Interviewer: The target is a MarR family transcriptional regulator from Alphaproteobacteria.

Target sequence: MARQPSKPQASKSQASKSMTVDPSDRMAHLVKLAGKALVRALQMRLAQISVAHGHWTFLRVLWQQDGLSQVELGAVAGVTRPSTSAAVKAMEELGYVELRQQKGNRKNVYVFLTAAGRALERKLVPLAVDVNKIALEGFSAADEKRLRSMLLKITENLAEDEVV

Starting minibinder sequence: MTPEEMLDQYMEDPDSFVALLRLAEQLEDYFGLTPERFQKAKVEHILAFSDYMENENDDDVDLTDEEAAEAHRQSLQALIEEIEAQ

In silico complex, binder last:
Amino acid sequence: MARQPSKPQASKSQASKSMTVDPSDRMAHLVKLAGKALVRALQMRLAQISVAHGHWTFLRVLWQQDGLSQVELGAVAGVTRPSTSAAVKAMEELGYVELRQQKGNRKNVYVFLTAAGRALERKLVPLAVDVNKIALEGFSAADEKRLRSMLLKITENLAEDEVV
Amino acid sequence: MTPEEMLDQYMEDPDSFVALLRLAEQLEDYFGLTPERFQKAKVEHILAFSDYMENENDDDVDLTDEEAAEAHRQSLQALIEEIEAQ
């Protein structure tokens, strides 16, 4: 029977003097770790029903705003244009979206949900709700509201920041 | 077609989720997987794909596109070897 090696002790220096040099790195790291944990939990659930997390990212936008151009869809989802194109092509092949191009406007391809893509909302949204429920265990309703406000404030504070 | 050849074919377009699903189906047929084993293998391949795609969009990952694709290939190869070992 193979022995599992003990977990290496985390170095306290990883969170000691270097943290006091740049506190924003510590904040960014913690937010990234929490974000990755949320994504992984949803990925695990989506994979059980053969849905890629990248497709979830676009579907949740389309359920609110059907018929976006592919460029707009990528921008709203925060995903690069090549990655958006690959995902949209795959979702079309899977039957979740259809692509439409207006006559005389070859540069804009518009993405519309099919009936199957629309119906996925009822299957996928509960998975995201379950992830949030688990992630927020031990939080009061007031704490959850405060956390959400604090995260939104960070994005608002940084939205106007430009470095020359 | 051998599993290695199936993997090589998928790696021609590793950003394609449909191609990944095709790889899983090809492996199911080649190894004669039961429905339970096929579901497990498919889930594992989808998770590997999701990790690969997340790394491509993660500015903190210091890998070239070629290095990331090679790591992805190695992850899928390990999953295939696990299927063979059962």

Designer: All structures and binding changes here are computed predictions, not measurements.

Interviewer: Is L47M tolerated without loss of predicted affinity?

Designer: Yes, predicted affinity is about unchanged. L47, on the binder's third helix, rests against the target's Q43, M44 and A47, and methionine reaches the same three residues. The patch seems to accept either of these similarly sized hydrophobic side chains. The starting design remains the incumbent, the best design so far, on which each edit is made.

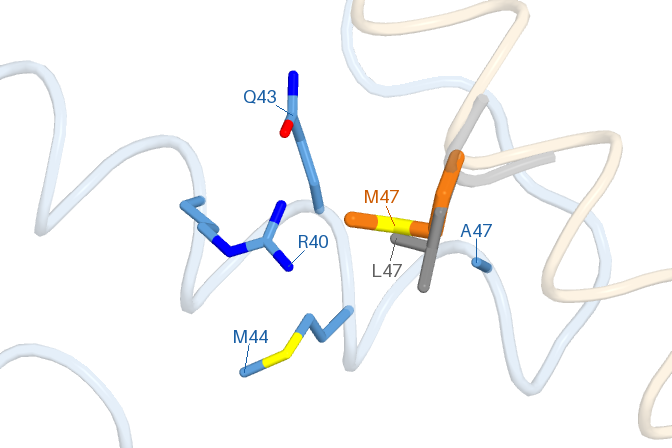
L47M near target R40, Q43, M44 and A47, with the old side chain gray, the new one orange and target residues blue. Each close-up shows one of several predicted models, with close polar atoms joined by dashes; the text goes by what most predictions agree on, which may be fewer bonds.

Interviewer: Is I46E a gain or a loss for modelled binding?

Designer: A large predicted loss. I46, also on helix 3, lies against target A47 and S50, and with glutamate the binder has no reliable placement. The likely cost is putting a charge where a nonpolar side chain was nestled against the target.

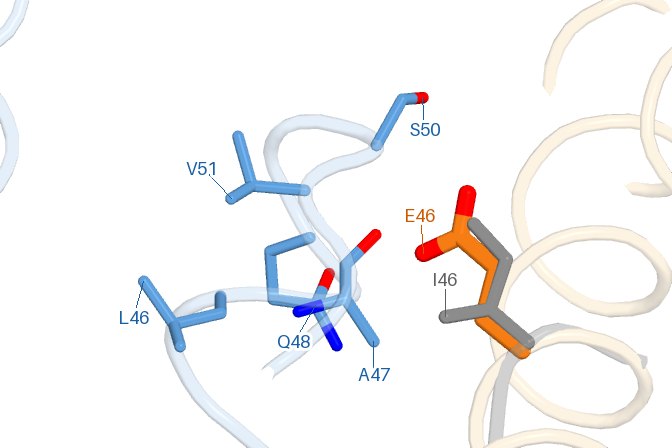
I46E overlaid on the earlier design's pose, with target L46, A47, Q48, S50 and V51.

Interviewer: Does I46L leave predicted binding intact?

Designer: No, it is expected to impair binding. Leucine is about as hydrophobic as isoleucine, yet the fit against target A47 and S50 gives way to an uncertain pose. Leucine branches one carbon farther from the backbone, so shape probably matters here too.

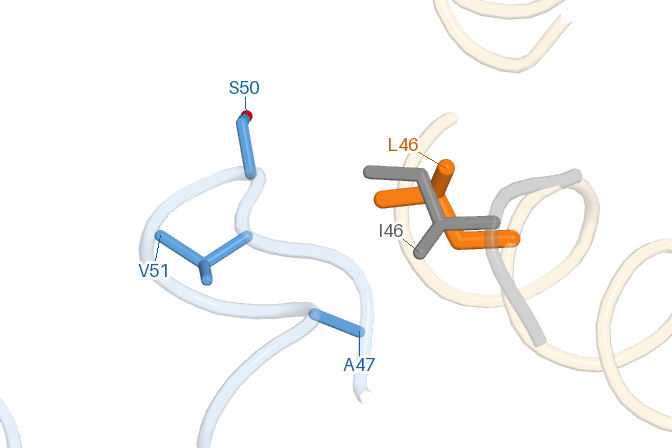
I46L beside target A47, S50 and V51.

Interviewer: Does predicted affinity hold up with D51P?

Designer: No, it drops sharply. Binder D51 only grazes target Q43, so there is little contact to lose, but the proline variant cannot be placed with confidence. Proline lacks the backbone amide hydrogen that a helix relies on, and it probably distorts helix 3, which carries much of the interface.

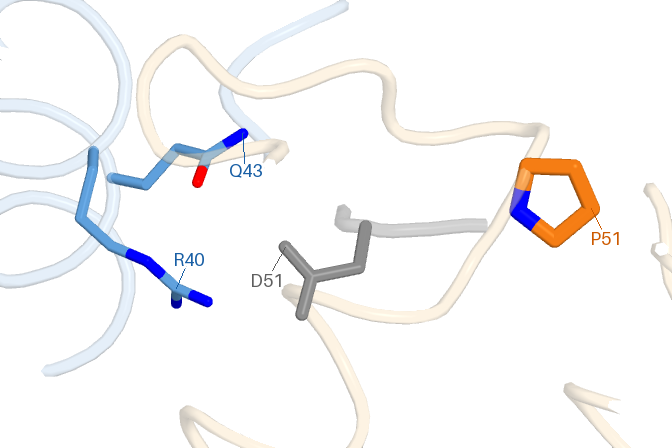
D51P overlaid on the earlier design's pose, with target R40 and Q43.

Interviewer: In your view, is K42N a gain or a loss?

Designer: Seemingly a heavy loss in modelled binding. K42 on helix 3 makes a hydrogen bond to target S50, while asparagine leaves the docking unresolved. Asparagine can form hydrogen bonds too, but it may be too short to span this gap.

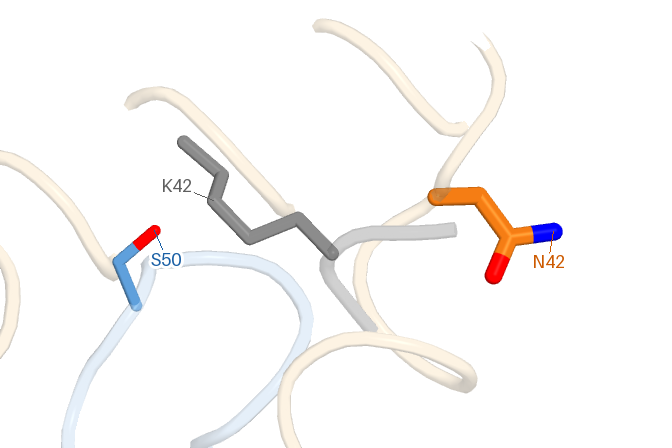
K42N overlaid on the earlier design's pose, with target S50.

Interviewer: Does S50D leave modelled binding intact?

Designer: Yes, and it is predicted to improve it greatly. The binder's S50, on helix 3, touches target Q43. Aspartate keeps that contact, adds one with target H53 and accepts a hydrogen bond from its backbone. A carboxylate is a good partner for a backbone amide, which plausibly explains the gain. Binder E56 also picks up a hydrogen bond to target S83. This variant becomes the incumbent.

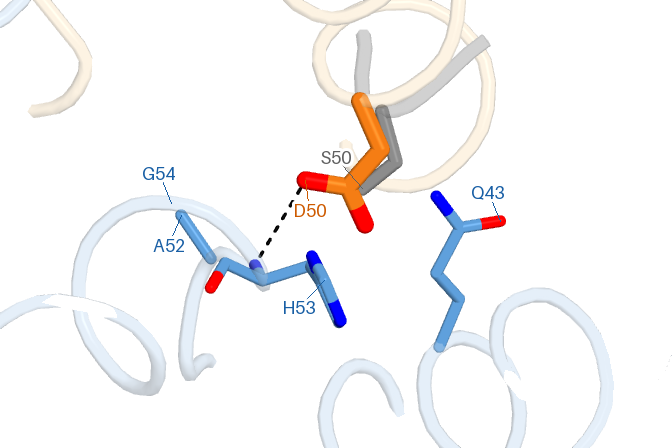
S50D with target Q43, A52, H53 and G54.

Interviewer: Is F17V tolerated?

Designer: No, much of the predicted affinity is lost. F17, on binder helix 2, spreads across target S50, A52, H55 and L94, whereas valine reaches only A52 and H55. It appears too small to fill the space the ring occupies. A new salt bridge between binder E54 and target K36 does not make up the difference.

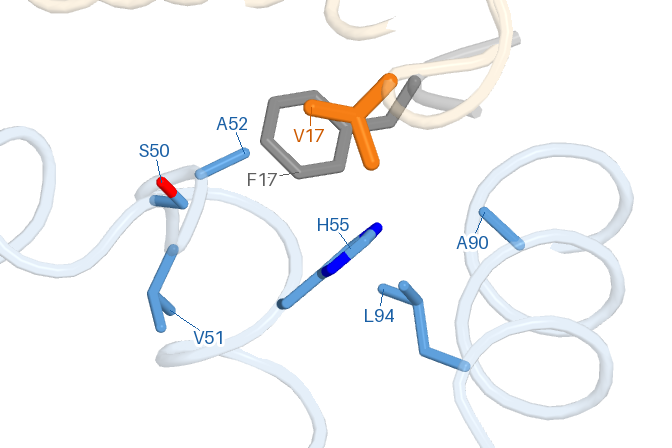
F17V among target S50, V51, A52, H55, A90 and L94.

Interviewer: Which way does D15M move modelled binding?

Designer: Toward a gain. D15, in a binder loop, only brushes target A86, while methionine settles against target P82 and S83. A longer, uncharged side chain seems better able to cover that surface. Binder E56 loses its hydrogen bond to target S83, but D15M still joins S50D in the incumbent.

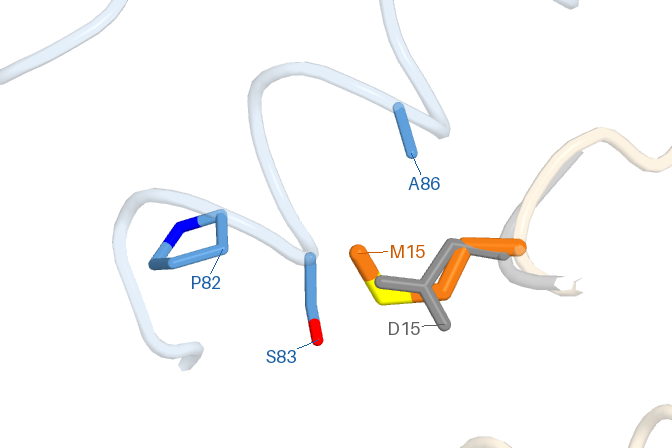
D15M with target P82, S83 and A86.

Interviewer: Does Q39M preserve predicted binding?

Designer: No, the prediction is weaker binding. Q39 on helix 3 hydrogen bonds to both the backbone and the side chain of target Q48. Methionine, similar in length but lacking the amide, hardly meets that residue, so the lost polar contacts are the likely cause. Binder M15 also slips off target P82.

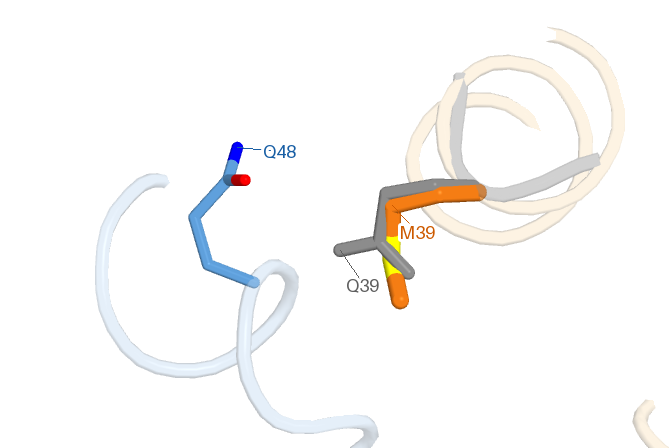
Q39M beside target Q48.

Interviewer: Is Q39H tolerated without loss of computed affinity?

Designer: Yes, it stays about level. Histidine gives up glutamine's bond to the backbone of target Q48, but leans on that residue and still hydrogen bonds to it. Set beside methionine, this suggests that the position needs hydrogen bonding ability more than glutamine specifically. The incumbent keeps Q39.

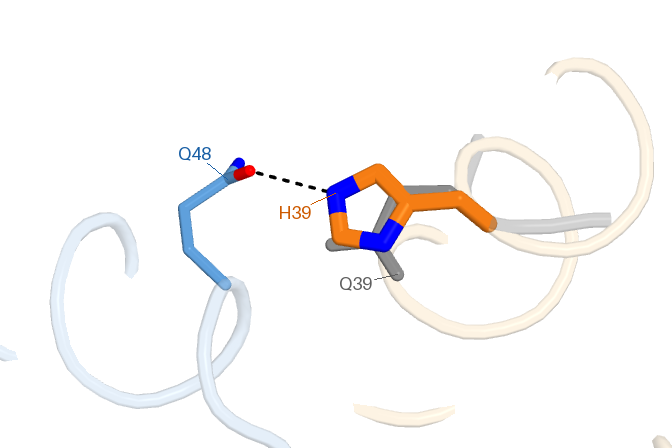
Q39H beside target Q48.

Interviewer: Would you call I46S a gain or a loss?

Designer: A large loss in predicted binding. Isoleucine covers target A47 and S50, but serine retains only A47, and binder K42 loses its hydrogen bond to target S50 as well. With glutamate and leucine also faring worse, I infer that this site favors isoleucine's combination of nonpolar bulk and shape.

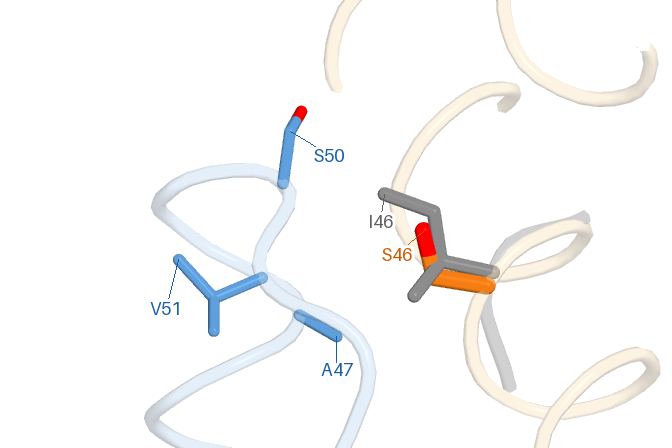
I46S with target A47, S50 and V51.

Interviewer: Does M53E leave computed binding intact?

Designer: No, it is predicted to impair it badly. M53 on helix 3 sits against target S83, and the glutamate variant finds no dependable pose. Stripping water from a carboxylate may be too costly there, and a neighboring serine does not guarantee a compensating hydrogen bond.

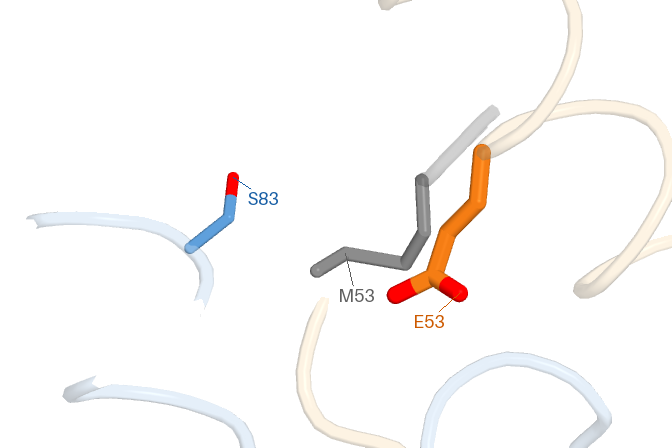
M53E overlaid on the earlier design's pose, with target S83.

Interviewer: Is D50S tolerated, now that the binder carries M15?

Designer: No, predicted affinity falls steeply. Restoring serine keeps the contact with target Q43 but removes both the packing against target H53 and the bond to its backbone. Binder E54 gains a hydrogen bond to H53 without rescuing the variant. The reversal supports aspartate as an anchor with or without M15.

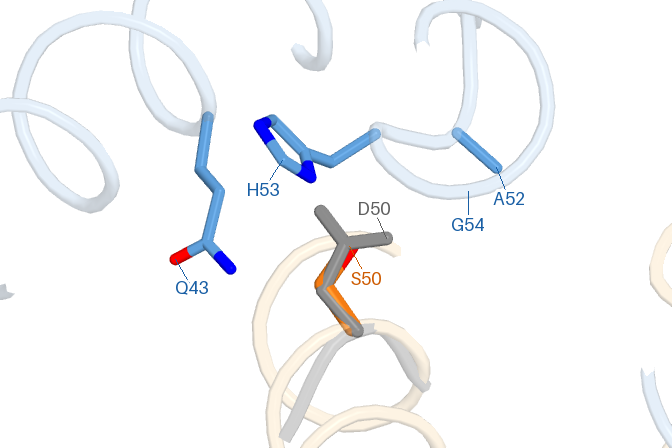
D50S with target Q43, A52, H53 and G54.

Interviewer: Is E56L a gain or a loss for modelled binding?

Designer: Seemingly a gain. Near the end of binder helix 3, glutamate and leucine both only skim target T80 and S83, so the local contacts do not explain it. Elsewhere, binder D51 forms a salt bridge with target R40. Removing a charge from this acidic stretch might steady or shift the helix, though that is conjecture. E56L is carried into the incumbent.

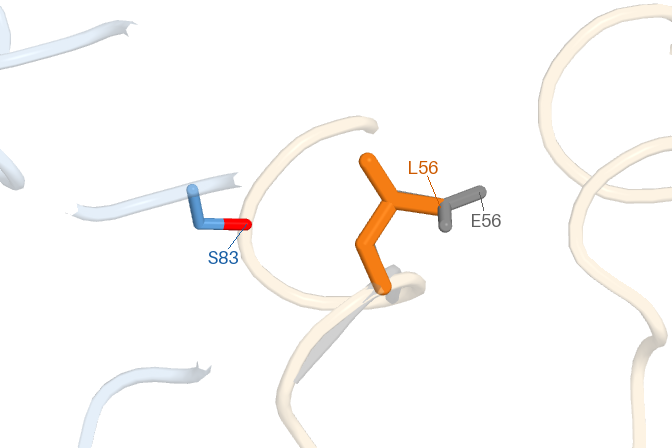
E56L near target S83.

Interviewer: Does D59P leave predicted binding intact?

Designer: Yes, essentially untouched. Neither aspartate nor proline makes a lasting target contact from this binder loop, and a loop probably accommodates proline more easily than helical position 51 does. A salt bridge appears between binder E54 and target K36 with no clear benefit, so the incumbent keeps D59.

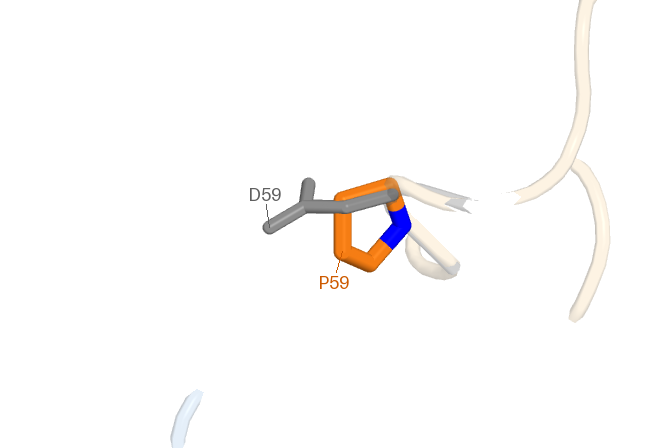
D59P, with no target residue close enough to be drawn.

Interviewer: Is S16A tolerated without loss of expected affinity?

Designer: No, the predicted loss is large. S16 sits in a binder loop with no persistent target contact, yet alanine leaves the binder's placement uncertain. The contacts offer no explanation. The serine hydroxyl might help organize the start of helix 2, and so position binder F17 and V18.

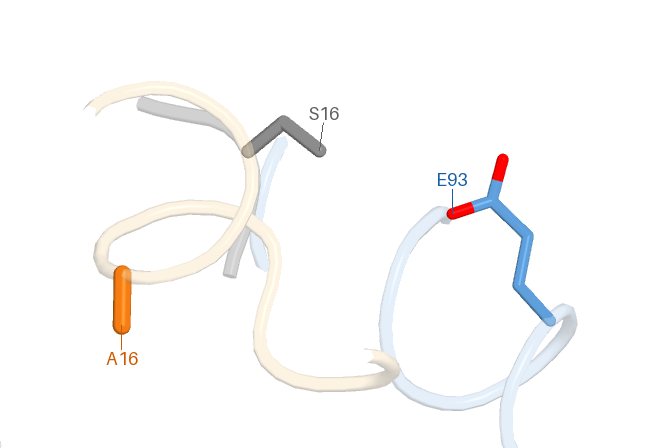
S16A overlaid on the earlier design's pose, with target E93.

Interviewer: Which variant ranks best overall?

Designer: D15M+S50D+E56L, which is predicted to bind far better than the start and has a confidently modelled interface.

Its sequence is: MTPEEMLDQYMEDPMSFVALLRLAEQLEDYFGLTPERFQKAKVEHILAFDDYMENLNDDDVDLTDEEAAEAHRQSLQALIEEIEAQ

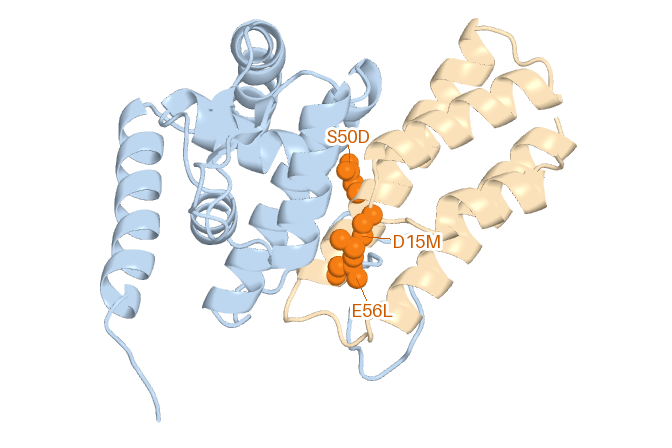
The whole final complex, with the target pale blue, the binder pale orange and side chains that differ from the start as orange spheres.

Interviewer: What does this target want from a binder?

Designer: The predictions favor a helix that combines fitted hydrophobic side chains with well placed polar ones. On the binder, that means isoleucine at 46 against target A47 and S50, leucine or methionine at 47 against target Q43, M44 and A47, and methionine at 53 against target S83. Beside that helix, they favor a large ring at 17 reaching target H55 and L94, and methionine at 15 near target P82.

The clearest polar preference is aspartate at binder position 50, bonded to the backbone of target H53. Lysine is favored at 42 for target S50, and glutamine or histidine at 39 for target Q48. Leucine is preferred to glutamate at 56, for uncertain reasons. The final model also pairs binder D51 with target R40, and binder D58 and D60 with target K32, though no variant isolates the worth of those salt bridges.

The predictions argue against negative charge at binder positions 46 and 53, smaller side chains at 17, 42 and 46, even leucine at 46, a nonpolar side chain at 39 and proline within the main binding helix. They also favor keeping serine at 16, although it makes no steady contact with the target.